# Nanobody recognition of an acidic surface on a thioredoxin domain

The site on this thioredoxin domain-containing protein from Aeromonadaceae combines acidic loops, an exposed strand edge and small nonpolar patches. A binder has to accommodate charges, backbone groups and hydrocarbon side chains that lie close together. All structures here are computed, and the effect of each swap is inferred from a model's assessment of the interface, not from measurement.

Target sequence: MSRLKRLLGYALLMFMVMTAVDLWRSRDLPASAEVLGTLTTLDGNTVDLAAQSRQEPVLLYVWASWCGVCRLVSPMVNLVPGTVMSIAIASGSDQKVAAYMAGKGHDFEVINDADNRLARRLGIGVTPTLMVVHQGELKLATTGFTTLPGMLLRRWLVRIGD

Starting nanobody: QVQLVESGGGSVQAGGSLRLSCAASGNTFSIRAMGWFRQAPGKEREGVAALRVKLGLVWYADSVKGRFTVSLDNAKNTVYLQMNSLKPEDTALYYCAAELPGYYRNDRKPEDYDYWGQGTQVTVSA

Folding the sequences together gives this model.
Amino acid sequence: MSRLKRLLGYALLMFMVMTAVDLWRSRDLPASAEVLGTLTTLDGNTVDLAAQSRQEPVLLYVWASWCGVCRLVSPMVNLVPGTVMSIAIASGSDQKVAAYMAGKGHDFEVINDADNRLARRLGIGVTPTLMVVHQGELKLATTGFTTLPGMLLRRWLVRIGD
Amino acid sequence: QVQLVESGGGSVQAGGSLRLSCAASGNTFSIRAMGWFRQAPGKEREGVAALRVKLGLVWYADSVKGRFTVSLDNAKNTVYLQMNSLKPEDTALYYCAAELPGYYRNDRKPEDYDYWGQGTQVTVSA
């Protein structure tokens, strides 16, 4: 009984903390994913995140090859089911980004932002950054370390507002 | 236009190996992914493996992971599927397919593949 009550209390505290962080992050985001326009992935797909997000939530992951924390977060992003899109910032040429991902065994989709043009449009200066695109809007952003359950919870939470 | 020709199918006993080949010809410069699919009688076509050509990344279905290996010979424009430790459940008509880049294409979905081979039969007897 007391162990179950303590576990439930811990879970409630974690939920409340995560919700507070999400609300704080959400106040700083640009409201619309339309600022990104139509983009091309590293191996030639075209994507429109705002349009795609109206069909299903898109997990958007911003990372860099030199980012130490990204080495811990990227493997978990690689396990996320559903629609995932990433932006590699300041990580060099297309060839360098492709070689980096192949060496790590990551197969999530990637847009190369070598000169940080997309990062500036999003107002992002920190990696890793993870957010959800839903109904054309950028929501529930977090920076730094994030876990796989945290990623899945964020994607689930945006659907509740539907 | 891209044309795909599979070869290397046949009959083997359980535990055996086969190597399938898929030779691509035509305008192959724009191919995003090469996939292997299979269809057993009375079942839906399912993905077996896919190679993201420019990234060098390979995906495998869980049912074949560790037993099947995909490789690419760029000089011959040929993709290989090495099938080891074959089981009777692997019996199917195997297809090679090519995916061009497009709007939010997925290399695991057969619906996103533009060009298909005629298929090669693989039969694994108990």
């Amino acid at each position: 009984m007391s162990r179950l009550k303590r576990l439930l209390g811990y879970a409630l505290l974690m939920f409340m903390v995560m919700t507070a962080v999400d609300l704080w992050r959400s106040r700083d985001l640009p409201a619309s994913a339309e600022v990104l326009g139509t983009l091309t992935t590293l191996d030639g797909n075209t994507v429109d995140l705002a349009a795609q997000s109206r069909q299903e939530p898109v997990l958007l992951y911003v990372w860099a090859s030199w980012c130490g924390v990204c080495r811990l977060v990227s493997p978990m992003v690689n396990l996320v089911p559903g629609t995932v899109m990433s932006i590699a910032i300041a990580s060099g040429s297309d060839q360098k980004v492709a070689a980096y991902m192949a060496g790590k065994g990551h197969d999530f989709e990637v847009i190369n932002d070598a000169d940080n043009r997309l990062a500036r449009r999003l107002g992002i200066g920190v990696t890793p950054t993870l957010m959800v695109v839903h109904q054309g809007e950028l929501k529930l952003a977090t920076t730094g370390f994030t876990t796989l359950p945290g990623m899945l919870l964020r994607r689930w939470l945006v659907r509740i507002g539907d | 236009q891209v044309q795909l020709v599979e070869s290397g199918g046949g009959s083997v006993q359980a535990g055996g190996s086969l190597r399938l080949s898929c030779a691509a010809s035509g305008n192959t410069f724009s191919i995003r992914a090469m996939g292997w699919f299979r269809q057993a009688p009375g079942k839906e076509r399912e993905g077996v493996a896919a190679l993201r050509v420019k990234l060098g990344l390979v995906w495998y279905a869980d049912s074949v992971k560790g037993r099947f290996t995909v490789s690419l010979d760029n000089a011959k424009n040929t993709v290989y599927l090495q099938m080891n430790s074959l089981k009777p459940e692997d019996t199917a008509l195997y297809y090679c397919a090519a995916e061009l880049p497009g709007y939010y294409r997925n290399d695991r979905k057969p619906e996103d593949y533009d060009y298909w081979g005629q298929g090669t039969q693989v039969t694994v007897s108990a």

Residues are numbered sequentially along each chain, not by an antibody scheme. Every swap is in the nanobody, and each design is built on and compared with the current lead, initially the starting sequence.

## CDR2 and the surface around target D107

The first design carries L57V in CDR2, where the leucine packs against target A102 and D107. The swap is computed to be favorable, and this design becomes the current lead. Valine keeps those contacts and adds target H106, although nanobody L55 loses touch with target D43. The shorter side chain probably sits more snugly against this helix and loop.

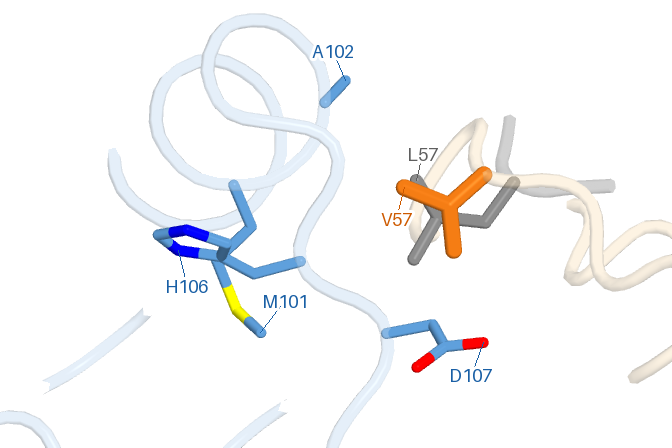
L57V beside target M101, A102, H106 and D107, with the old side chain gray, the new one orange and target residues blue. In every panel, a dashed line is a polar contact in that particular model; only those that persist from model to model count as bonds in the text.

L55T alters a nearby leucine that rests on target L42 and A98. Predicted affinity decreases sharply, and the model cannot place the nanobody with confidence. Threonine is shorter and partly polar, so it may cover this nonpolar patch poorly.

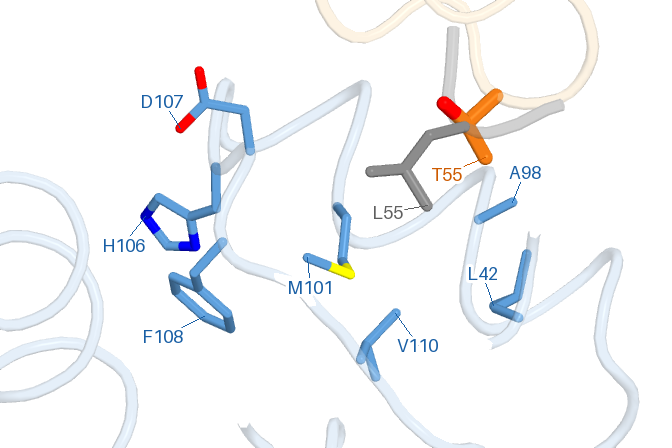
L55T laid onto the lead's pose, near target L42, A98 and M101.

R52P replaces a CDR2 arginine that forms salt bridges with target D43 and E109 and hydrogen-bonds to the backbone of D107. By the model, this design is far less likely to bind. No reliable pose emerges. Proline offers neither charge nor a hydrogen-bond donor, and it may also distort the loop.

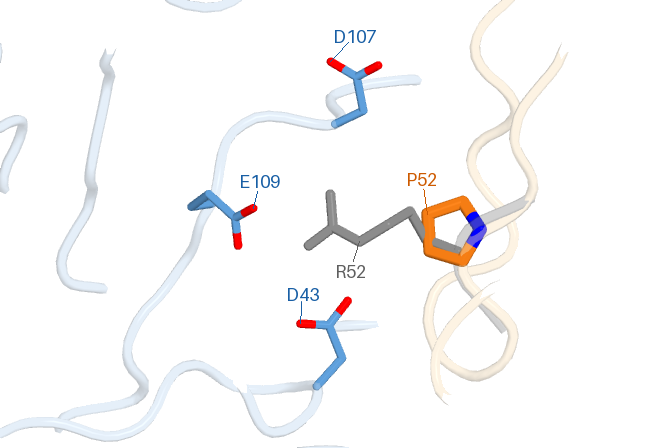
R52P laid onto the lead's pose, with target D43, D107 and E109.

V57K puts a lysine where valine contacts target A102, H106 and D107. The swap is expected to hurt. Lysine packs on D107 and hydrogen-bonds to its backbone, and nanobody L55 regains target D43, but the A102 and H106 contacts go. Nanobody R52 also loses its backbone bond to D107, and R108 its salt bridge, suggesting that the lysine displaces existing partners of that residue.

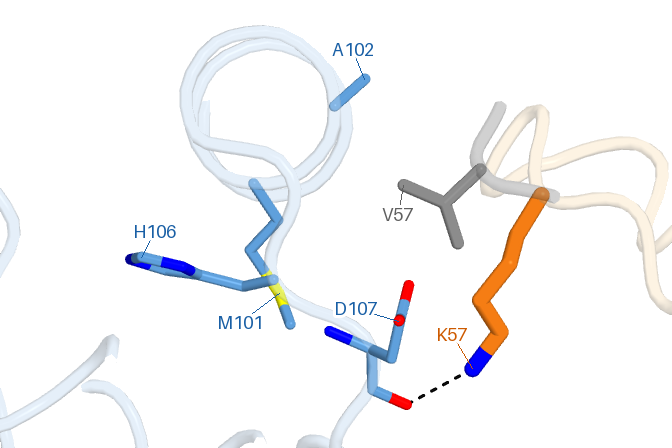
V57K with target M101, A102, H106 and D107.

## CDR3 and the flanking helix

Y103F removes the hydroxyl from a CDR3 tyrosine that lies against target T46. The result is computed to be strongly unfavorable. Phenylalanine leaves T46 and only grazes target Q52. A polar group may be needed here, although the tyrosine shows no hydrogen bond in the current lead to confirm this.

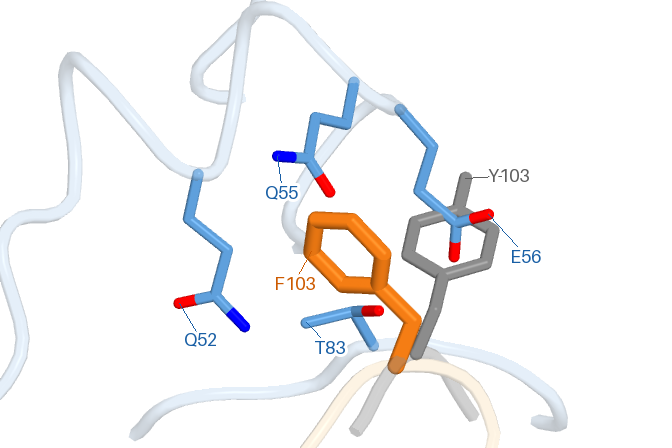
Y103F near target Q52, Q55, E56 and T83, with the previous nanobody laid onto the new pose.

Back in CDR2, L55Y enlarges the side chain that covers target L42 and A98. Predicted affinity falls steeply. Tyrosine keeps both contacts and reaches target D94 and Q95, but the nanobody shifts. Its R32 gains a hydrogen bond to target N45, its R52 packs on D43 and its W59 meets D107, while R32 and K54 lose their hold on D43, including the R32 salt bridge. The ring appears too bulky for the original arrangement.

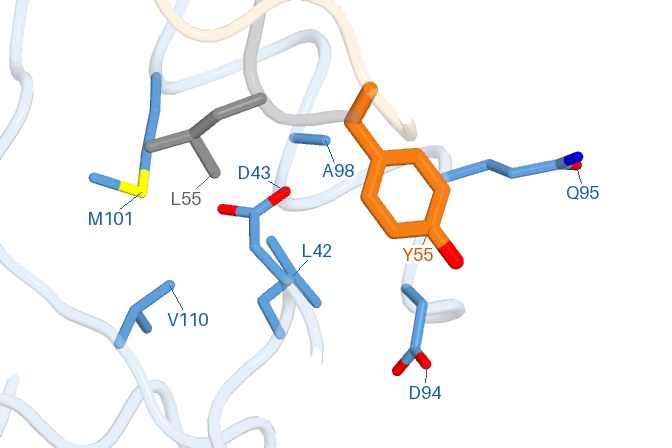
L55Y among target L42, D43, D94, Q95 and A98.

R108H changes the CDR3 arginine that forms a salt bridge with target D107. This swap is expected to hurt considerably. Histidine makes only marginal contact with the aspartate, probably because it is shorter and mostly uncharged at neutral pH.

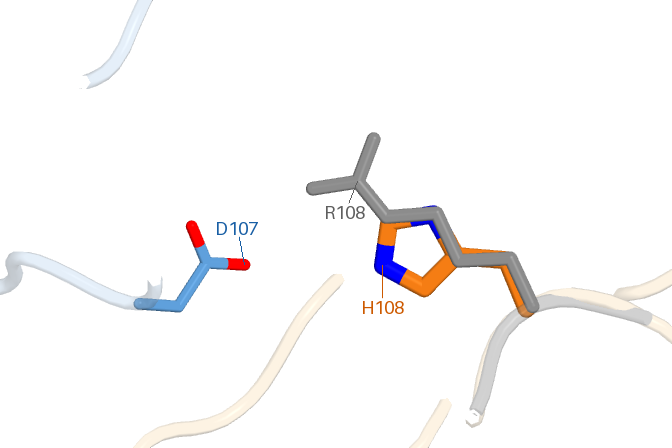
R108H opposite target D107.

G102E adds a side chain to a CDR3 glycine whose backbone hydrogen-bonds to target N45 and pairs with the backbone of T46. The model rates binding as much less likely. The N45 bond survives, but the pairing with T46 is lost. Glycine's small size or flexibility may be what allows a close approach to the strand, and a negative charge is a poor match for an acidic site.

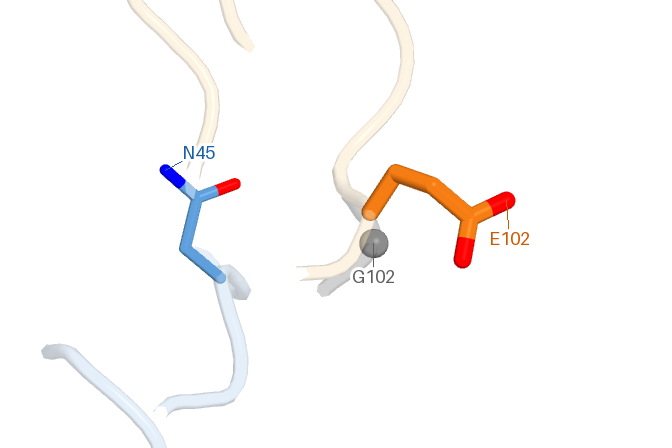
G102E next to target N45.

## The target carboxylates

R52K keeps the positive charge of the arginine that engages target D43, E109 and the D107 backbone. A large decrease in predicted affinity follows. Lysine retains only the salt bridge to E109. Together with R52P, this suggests that the position needs arginine's broad guanidinium group, which can donate hydrogen bonds in several directions.

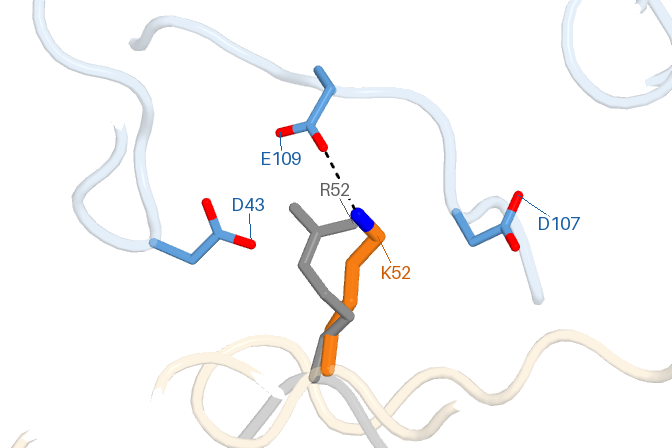
R52K with target D43, D107 and E109.

R32K makes the same exchange in CDR1, where the arginine packs on target D43 and N45 and forms salt bridges with D43 and E109. It is computed to be highly unfavorable, and the model settles on no dependable pose. Charge alone again seems insufficient to span these carboxylates.

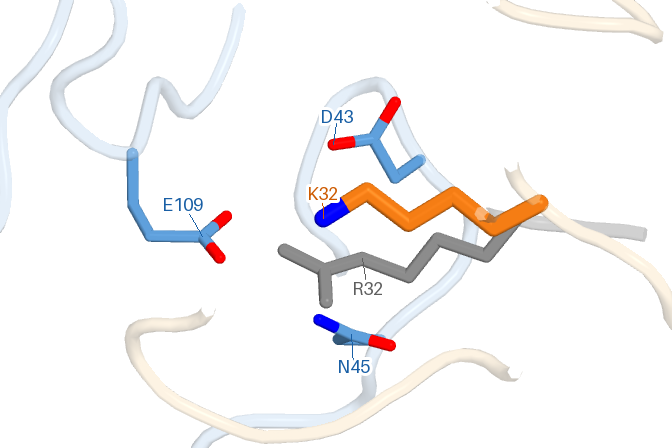
R32K near target D43, N45 and E109.

R108Q substitutes a neutral amide for the arginine paired with target D107. The design is much less likely to bind, by the model, and its placement is uncertain. Like histidine, glutamine can form hydrogen bonds, so both results point to a need for a long, positively charged side chain.

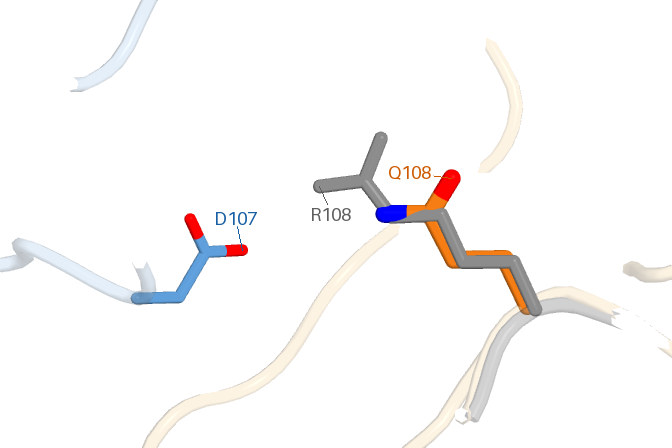
R108Q laid onto the lead's pose, facing target D107.

## The strand edge and nonpolar patches

Y104H alters a CDR3 tyrosine whose backbone pairs with target T46 and whose ring packs on V47 and Q52. Predicted affinity drops markedly, leaving no trustworthy pose. The smaller, more polar imidazole is probably an inadequate cover for V47.

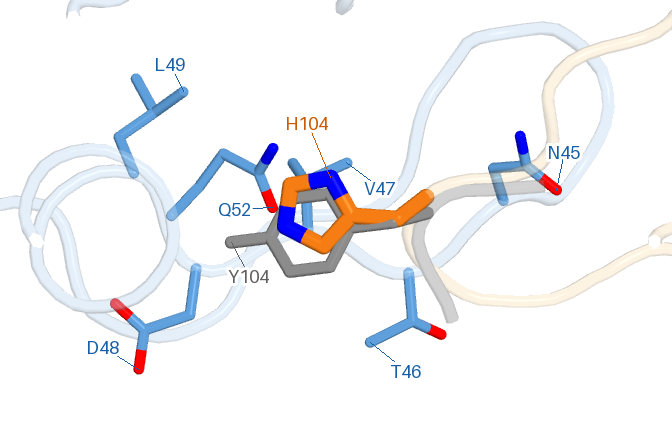
Y104H laid onto the lead's pose, along target N45 to L49 and Q52.

L55G strips away the CDR2 side chain that lies on target L42 and A98. This is expected to hurt badly, and the model finds no convincing arrangement of the two chains. Taken with threonine and tyrosine, glycine suggests that the patch calls for a hydrophobic group of about leucine's size.

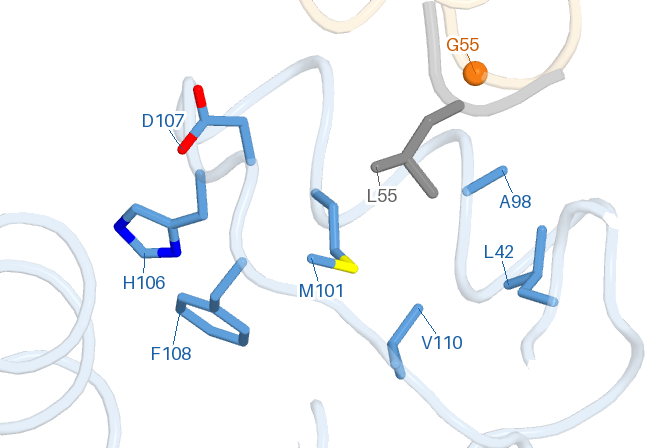
L55G laid onto the lead's pose, near target L42, A98 and M101.

Y103N exchanges the tyrosine resting on target T46 for a small amide. Predicted affinity is essentially unchanged, and the current lead stays. Asparagine only brushes target T46 and V47. Since it is tolerated and phenylalanine is not, polarity may matter more here than an aromatic ring, though the contacts do not show why.

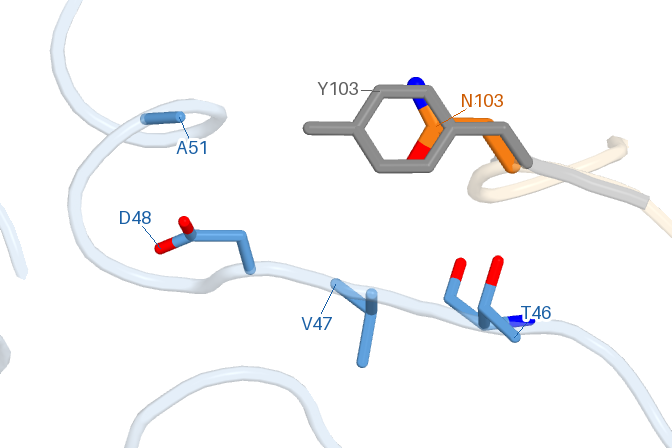
Y103N with target T46, V47, D48 and A51.

P101F introduces a large ring in place of the CDR3 proline that sits against target G44. The model finds this very unfavorable and yields no confident structure for the complex. Because G44 has no side chain, the proline lies close to the target backbone, where phenylalanine may not fit.

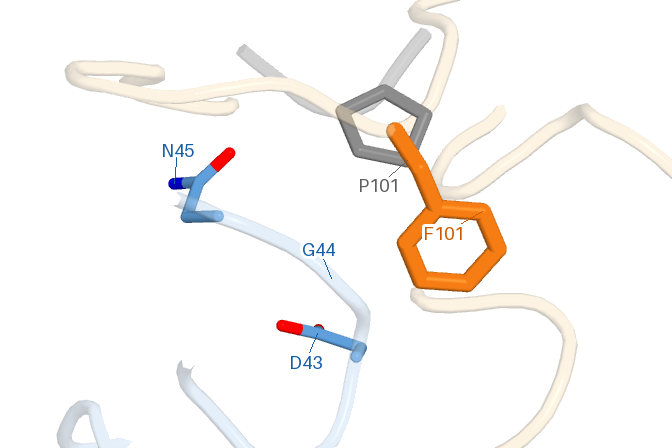
P101F laid onto the lead's pose, beside target D43, G44 and N45.

P101N places a small polar residue at the same contact with target G44. Binding becomes far less likely, by the model, and the pose is again unresolved. Bulk alone therefore seems not to explain this position. Proline's compact, rigid ring may both fit the surface and shape the loop for strand pairing.

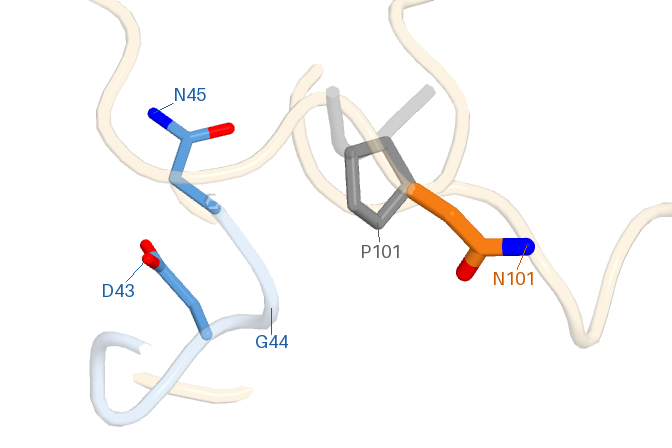
P101N laid onto the lead's pose, beside target D43, G44 and N45.

Y104F removes the hydroxyl from the tyrosine that pairs with the target T46 backbone and packs on V47 and Q52. Predicted affinity increases, and the design becomes the current lead. Phenylalanine preserves these interactions and also reaches target T83 and M85, contacts that tyrosine makes in the starting design but not in the preceding lead. Given the histidine result, this spot seems to prefer a fully nonpolar ring.

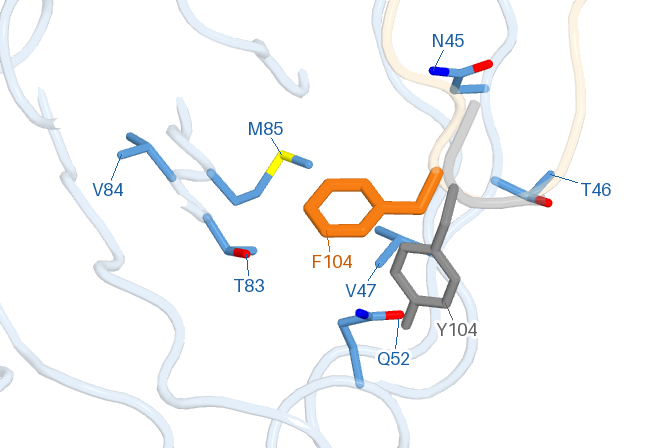
Y104F with target N45, T46, V47, Q52, T83, V84 and M85.

## The resulting complex

The best design overall carries L57V and Y104F. It is computed to be far more favorable than the start, with a confidently modelled interface. In this complex, nanobody V57 packs on target G105 and D107, and K54 on L42 and D43. Nanobody Y103 hydrogen-bonds to target Q52 and the D48 backbone, consistent with a polar role.

Final nanobody: QVQLVESGGGSVQAGGSLRLSCAASGNTFSIRAMGWFRQAPGKEREGVAALRVKLGVVWYADSVKGRFTVSLDNAKNTVYLQMNSLKPEDTALYYCAAELPGYFRNDRKPEDYDYWGQGTQVTVSA

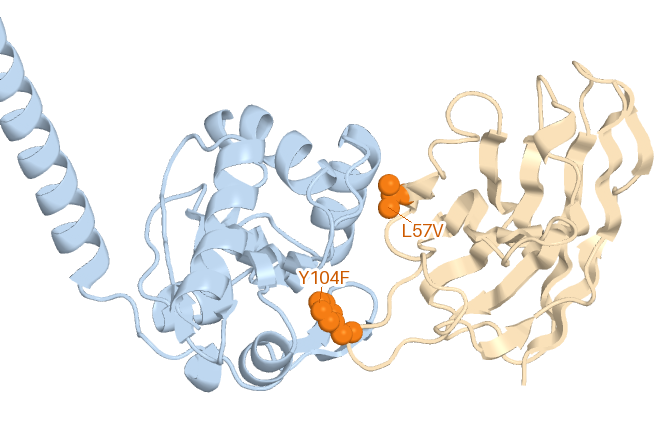
The whole final complex, with the target pale blue, the nanobody pale orange and the side chains that differ from the start as orange spheres.

## What the target asks of a binder

For the acidic residues, the predictions favor arginine: nanobody R32 and R52 against target D43 and E109, and R108 against D107. Lysine does not stand in at 32 or 52, nor do histidine and glutamine at 108.

Along the target strand from G44 to V47, they favor a close backbone fit, with nanobody P101 on G44 and the backbones of G102 and F104 paired with T46. Position 103 appears to need a polar group, from either tyrosine or asparagine.

On the nonpolar patches, the model prefers closely matched hydrophobic side chains: leucine at nanobody position 55 over target L42 and A98, valine at 57 beside the D107 loop, and phenylalanine at 104 against V47, T83 and M85. It disfavors shrinking or enlarging L55, adding lysine at 57, replacing P101 or G102, and using a bare phenyl ring at 103 or histidine at 104.